How do you hold on to a patch of helix that offers mostly tyrosine rings, a leucine and the little methyl groups of alanines? That was the chemical problem at this site on the molybdopterin binding motif of CinA. Every effect on binding that I describe came from structure prediction, as did the structures, and none was measured in a laboratory.

Here is the target: MPIIEQTLGKLLLEHKLTIGTVESATGGLTAARIISVPGASVYCMGGIIAYHNEIKMSLAGVNYATLLAYGAVSSQVAEQMATGGRKALGVDICLSDTGIAGPDGGTEDKPVGLYYIGLATPKGIWNRKFVFKGERNQTREAAVIASLEWVVEILSR

And here is the starting minibinder, 92 residues long: DDDGYTLVVVVLDENGKIVIVQKYDAKEWKKLKVDDDDDDDDSETYDLSFKGIDPDATYTIKMALPSAKGGPKGPTRVKVKNPQHVKVRRKK

Folding the sequences together gives this model.
């Protein structure tokens, strides 16, 4: 089976689309996975590691009112990160993530392993919610794979 | 010291959507503080008013003074019915 980042790269080339990321809990792993494919500079413009809320606001355009209302780990923040990243990076497609990798940081309402993945394209803005099992880096890797699979799904329709 | 900070207040409807955002600079929000008889040094109470809301609905009010680092600083959450004029306590 082809690896997901190779499939993604092929589809982006075929559709003549560019991609970038705004990453929080994944810490740049999504962009790193995308660029592991030789020739990815044709379609991957880069990413922003928006690990602190200040960076989400200043570089990805996340609104303070949104952070106050919903917290950083929310569908609303994931969508704003993706929307702002699409504009800031000048890309067709922007993926984002915000989540609780653990082992600490969970609450009853927002458990460890909770991630929101955002997606912004010329057609719209969406989010997906996951609660991944595993240790800190396992959930971060799961979020990377889920992110790339989502774009492959969209582009394969 | 909070002299340079903006007070941000959001009002959420029952569906969790933001319906009002109010921002107050330091001159404005200091006038909204009320003297309470509570000896708790960890909080401040504000006299807030809102327009254009349904008097029969329930809303959630959140408020904070943003810092230069790390985003919202200790939001206060209060569910109120008919919050056209309310006293809201913010923990410092």
């Amino acid at each position: 089976m082809p690896i997901i980042e190779q499939t993604l790269g092929k589809l982006l080339l075929e559709h003549k689309l560019t991609i970038g990321t705004v990453e929080s809990a994944t810490g740049g792993l999504t962009a790193a996975r995308i660029i592991s494919v030789p020739g990815a500079s044709v379609y991957c413009m880069g990413g922003i590691i928006a690990y602190h809320n200040e960076i989400k606001m200043s570089l990805a355009g996340v609104n303070y009112a949104t952070l106050l209302a919903y917290g950083a780990v929310s569908s609303q923040v994931a969508e704003q990160m993706a929307t702002g990243g699409r504009k800031a990076l000048g890309v067709d497609i922007c993926l984002s993530d915000t989540g609780i990798a653990g082992p600490d940081g969970g609450t009853e309402d927002k458990p460890v392993g909770l991630y929101y993945i955002g997606l912004a394209t010329p057609k719209g803005i969406w989010n997906r919610k996951f609660v991944f099992k595993g240790e800190r880096n396992q959930t971060r890797e799961a979020a990377v794979i889920a992110s790339l699979e989502w774009v492959v799904e969209i582009l394969s329709r | 010291d909070d002299d340079g900070y903006t007070l941000v207040v959001v009002v959420l409807d029952e569906n969790g959507k933001i319906v009002i955002v109010q921002k107050y600079d330091a001159k404005e929000w200091k006038k909204l503080k009320v003297d309470d008889d509570d000896d708790d040094d960890d909080s401040e109470t504000y006299d807030l008013s809102f327009k254009g809301i349904d008097p029969d609905a329930t809303y959630t009010i959140k408020m904070a003074l943003p810092s230069a680092k790390g985003g919202p600083k200790g939001p206060t959450r209060v569910k109120v019915k008919n919050p056209q004029h309310v006293k809201v306590r913010r923990k410092k």

At the outset, the binder's first strand laid Val8, Val10 and Leu12 along the target's Tyr64, Ala65, Leu68, Ala69 and Tyr70. Binder Gly16 and Ile18 made backbone hydrogen bonds to target Tyr70, and the fourth and fifth strands gathered around target Tyr64 and Leu68.

The first variant was M63L+P72S. Binder Met63, in the fourth strand, only grazed target Leu68, while Pro72, in the fifth, lay against target Tyr64, Leu67 and Leu68. Set against the start, this variant was predicted to be a stronger binder, and it became the best design so far. Leu63 still grazed Leu68, and Ser72 merely brushed Tyr64. Reduced contact hardly explains a gain, and neither swap can take the credit alone.

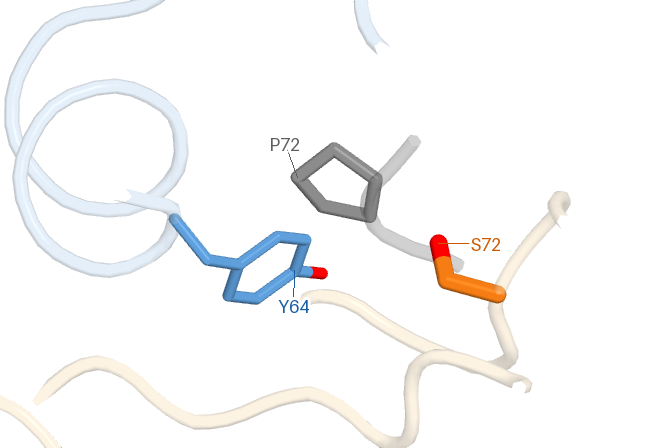
P72S near target Tyr64, with the old binder laid onto the new pose; close-ups show old side chains in gray, new ones in orange and target residues in blue. Each close-up shows one of several predicted models, with close polar atoms joined by dashes; the discussion ignores those that don't recur across predictions.

Next came A64L+P66A, both in the fourth strand. Binder Ala64 rested on target Tyr64 and Leu68, and Pro66 on that same tyrosine. Put simply, the pair made the binder stick far less tightly in the prediction. No reliable bound arrangement emerged. Leucine may have needed more room than the alanine left, though this variant alone could not separate the swaps.

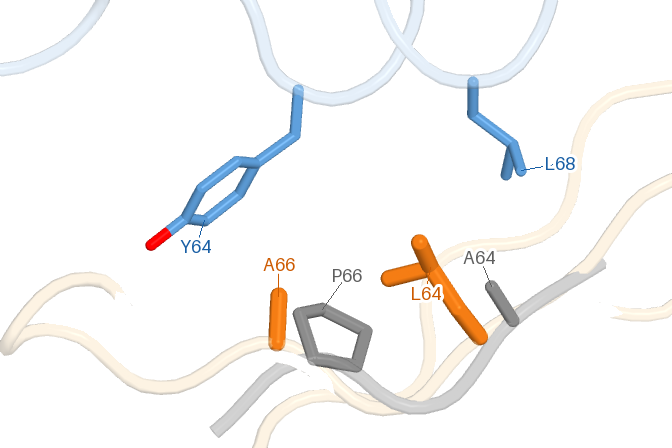
A64L+P66A with target Tyr64 and Leu68.

A64I+P75W changed the same alanine, along with binder Pro75, a loop residue at the fringe of target Leu68. There was reason to expect much weaker binding. The complex could not be placed with confidence. Two larger side chains had now fared badly at binder position 64, suggesting a tight space, although the bulky tryptophan could also have been responsible.

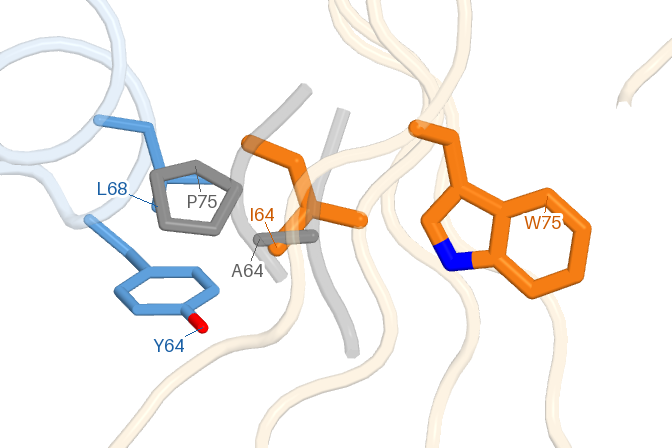
A64I+P75W with target Tyr64 and Leu68.

In V8A+K17R, the binder's Val8 had been nestled against target Tyr64 and Leu68, and its loop residue Lys17 had skimmed target Tyr70. In the model, these swaps appeared to compromise binding severely. Arg17 skimmed the tyrosine as before, but Ala8 reached only Tyr64, and binder Ala64 lost its hold on both Tyr64 and Leu68. Trimming the valine probably hollowed out a shared hydrophobic cluster.

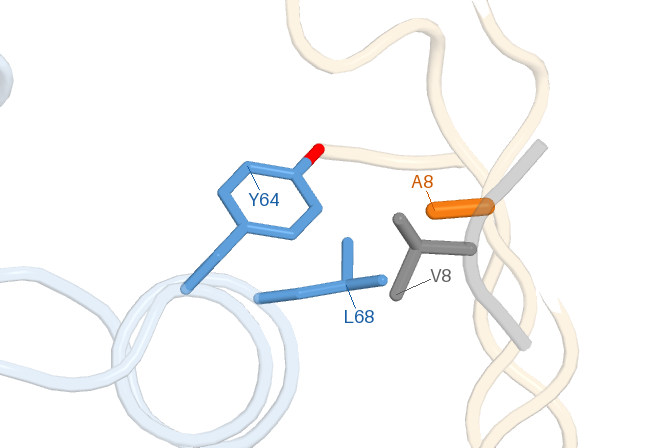
V8A with target Tyr64 and Leu68.

Then came L12R+G16D. Binder Leu12 covered target Ala69 and Tyr70, and Gly16 made its backbone hydrogen bond to Tyr70. Against the best design so far, this variant was a far weaker predicted binder. There was no trustworthy pose to inspect. A charge may have been unwelcome on that nonpolar surface, or the loop may have needed glycine's flexibility.

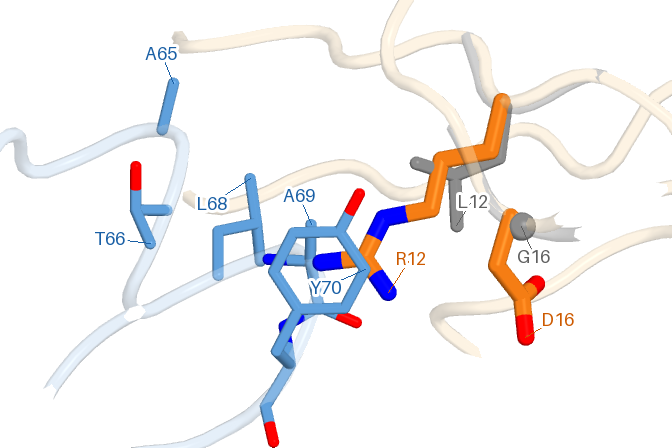
L12R+G16D laid onto the earlier design's pose, with target Ala65, Thr66, Leu68, Ala69 and Tyr70.

V10I+P66Q altered binder Val10, which sat over target Ala65, Leu68 and Ala69, and the proline beside target Tyr64. The modelled binder stuck less tightly. Both new residues kept the old partners, and binder Ser72 even gained a hydrogen bond and closer contact with Tyr64. But binder Val8 and Ala64 let go of Leu68, so perhaps the extra bulk nudged the sheet out of place.

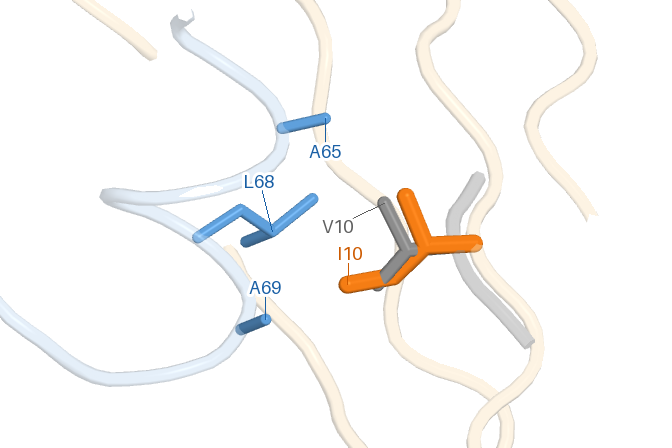
V10I with target Ala65, Leu68 and Ala69.

P66A was then tried by itself, replacing the binder proline that leaned on target Tyr64. Here there was reason to expect stronger binding, and the swap was carried forward. Ala66 kept the tyrosine contact, and binder Ser72 settled against that residue and hydrogen-bonded to it, although binder Ala64 lost target Leu68. Alanine is small and lacks proline's backbone constraint, which may have let the strands fit better. The result also pointed to A64L as the trouble in the earlier pair.

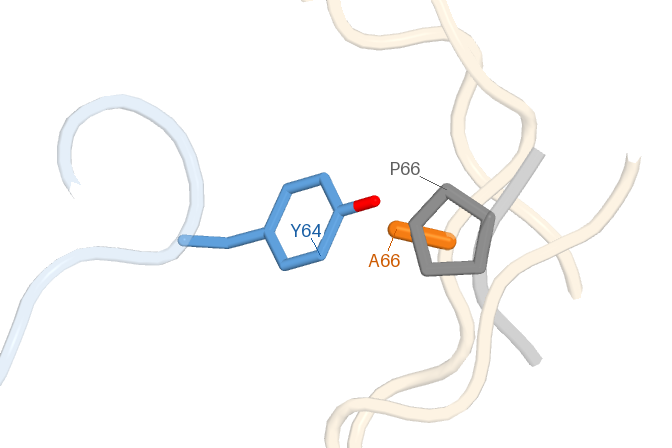
P66A with target Tyr64.

For L12F+K69M, binder Leu12 was by now resting on target Tyr70, and the binder's loop residue Lys69 on target Glu54. The pair appeared to compromise predicted binding badly. Phe12 touched Ala69 instead, and Met69 scarcely reached Glu54. Binder Gly16 and Ile18 lost their backbone bonds to Tyr70, and Val8 slipped off target Leu68. The ring may have displaced the neighboring loop, and removing a positive charge near the glutamate may have added to the cost.

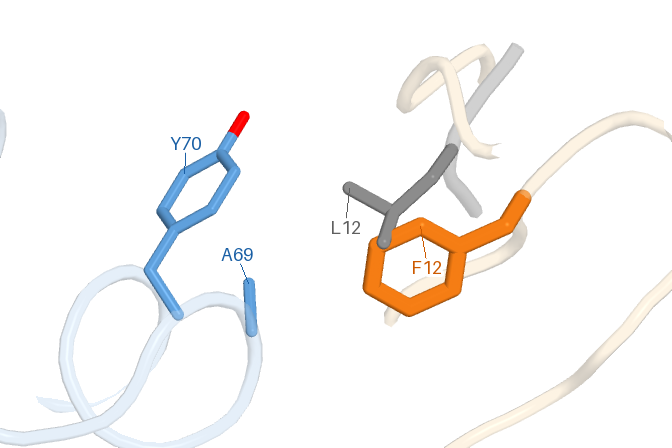
L12F with target Ala69 and Tyr70.

I18L+G71R followed. Binder Ile18 lay on target Ala69 and Tyr70, bonding to the latter through the backbone, while Gly71, in the fifth strand, had no lasting contact. This variant was computed to be a stronger binder and became the best design so far. Leu18 preserved the isoleucine's contacts, and Arg71 formed a salt bridge with target Glu54, though binder Gly16 lost its hydrogen bond. The new charge pair is the tempting explanation, but it was never tested separately.

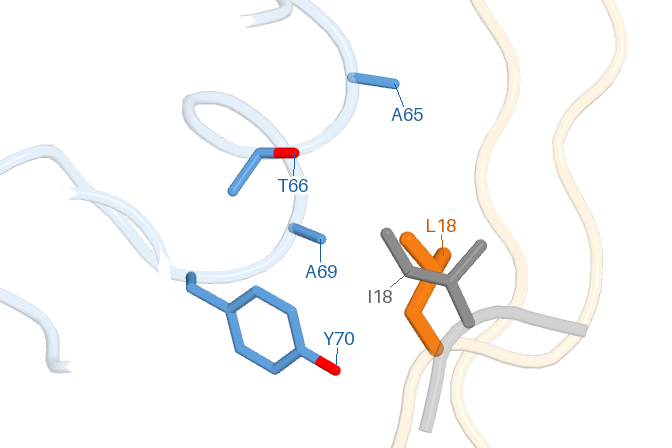
I18L with target Ala65, Thr66, Ala69 and Tyr70.

A66P put proline back where the binder's alanine met target Tyr64. Put simply, the binder was predicted to stick less tightly. Pro66 still touched the tyrosine, but binder Ser72 no longer lay snugly against it, consistent with the rigid ring hindering the local fit.

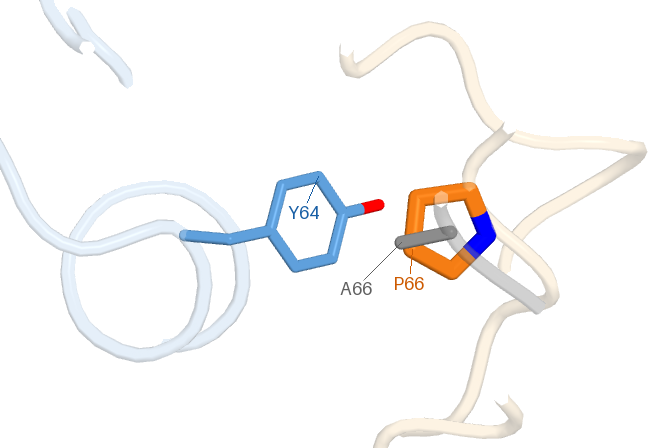
A66P with target Tyr64.

K30R changed a lysine in the binder's helix that had no persistent contact with the target. There was reason to expect binding neither stronger nor weaker, and the lysine stayed. The arginine also found no partner and kept the same charge, so presumably little changed for the target.

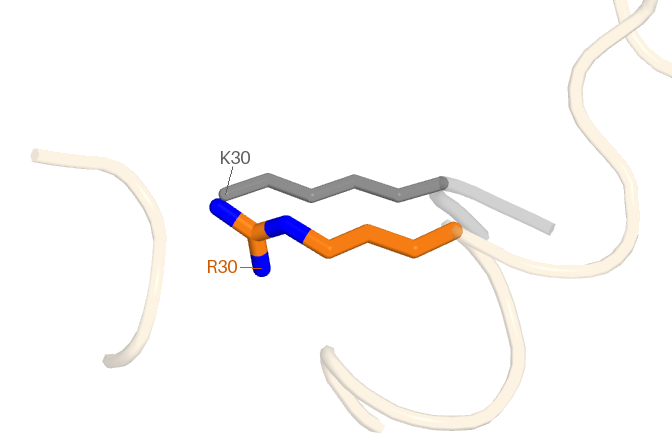
K30R, with no target residue near enough to draw.

A66P+P75K replaced the binder's Ala66, against target Tyr64, and its Pro75, at the edge of target Leu68. The combination appeared roughly neutral in the prediction and was not kept. Ser72 again eased off Tyr64, but Lys75 brushed both target residues and binder Ala64 regained Leu68. The lysine may have offset the cost of Pro66.

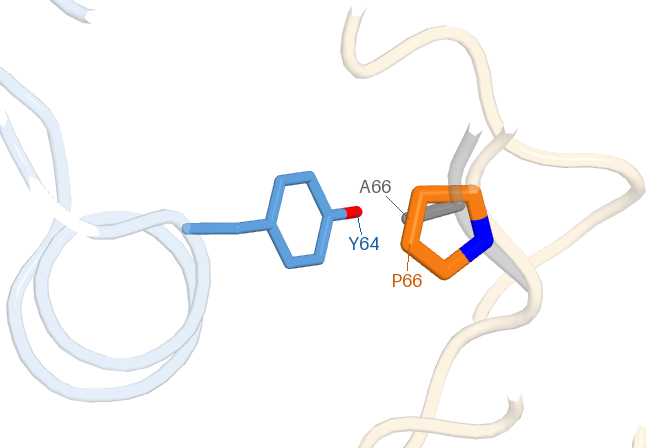
A66P with target Tyr64.

K33I concerned a binder loop lysine that stood clear of the target. The variant was an essentially equivalent binder in the model, so the best design so far stood. Isoleucine stayed clear too, and a hydrophobic group presumably gains little with nothing to cover.

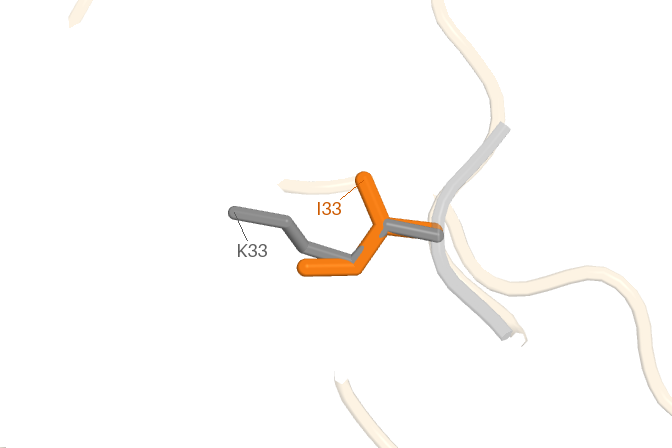
K33I, with no target residue near enough to draw.

D13N+A66P combined a swap at binder Asp13, a first-strand residue without a regular target partner, with one at the alanine on target Tyr64. The binder was expected to stick less tightly. Asn13 engaged nothing, while Pro66 touched Tyr64 and binder Ser72 loosened from it. This echoed A66P alone, making proline the likely cause.

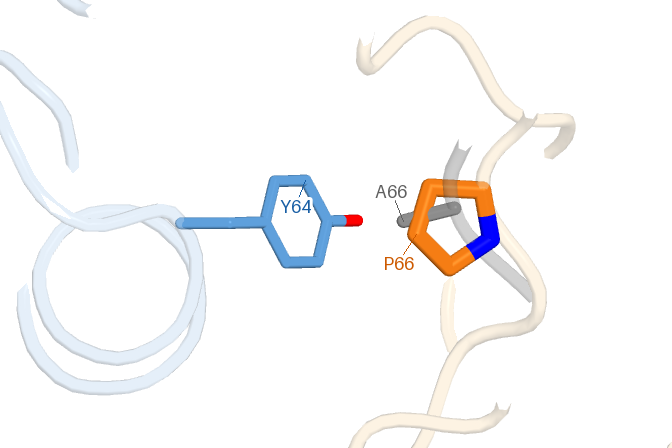
A66P with target Tyr64.

In L63I+Q84K, binder Leu63 had only glanced off target Leu68, and Gln84, in a loop, lay away from the interface. There was reason to expect about the same binding, and neither swap was retained. Ile63 stayed peripheral and Lys84 found no partner. Binder Ala64 recovered its contact with Leu68, evidently without much benefit.

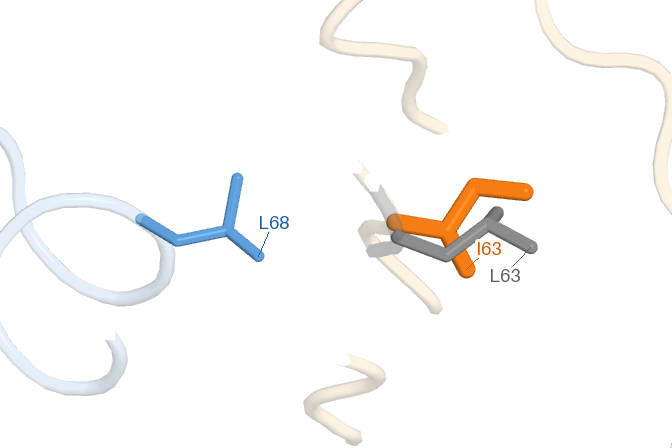
L63I with target Leu68.

The best design overall thus carried I18L+M63L+P66A+G71R+P72S. It was predicted to bind far better than the start, with a confidently modelled interface.

Its sequence was: DDDGYTLVVVVLDENGKLVIVQKYDAKEWKKLKVDDDDDDDDSETYDLSFKGIDPDATYTIKLALASAKGRSKGPTRVKVKNPQHVKVRRKK

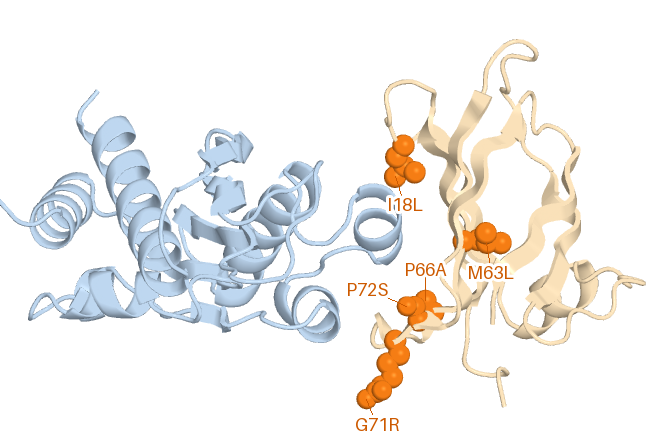
The final complex, with the target pale blue, the binder pale orange and the side chains that differ from the start as orange spheres.

So what did this target want? The predictions favored a close, modestly sized hydrophobic surface. Binder Val8, Val10 and Val21 covered the target's stretch from Tyr64 to Ala69, with Leu12 and Leu18 at the Ala69 and Tyr70 end. Hydrogen bonds ran from binder Leu18 to target Tyr70 and from binder Lys62 to the backbone of target Ala69. Around target Tyr64, the favored binder residues were small: alanine at 64 and 66, and serine at 72. Arginine at binder position 71 supplied a positive partner for target Glu54.

The predictions argued against proline at binder position 66 and extra bulk at 64. With less certainty, because those swaps came in pairs, they also disfavored shrinking Val8, enlarging Val10, putting a charge or ring at 12, and giving up Gly16 or Lys69. Swaps away from the interface offered no predicted gain.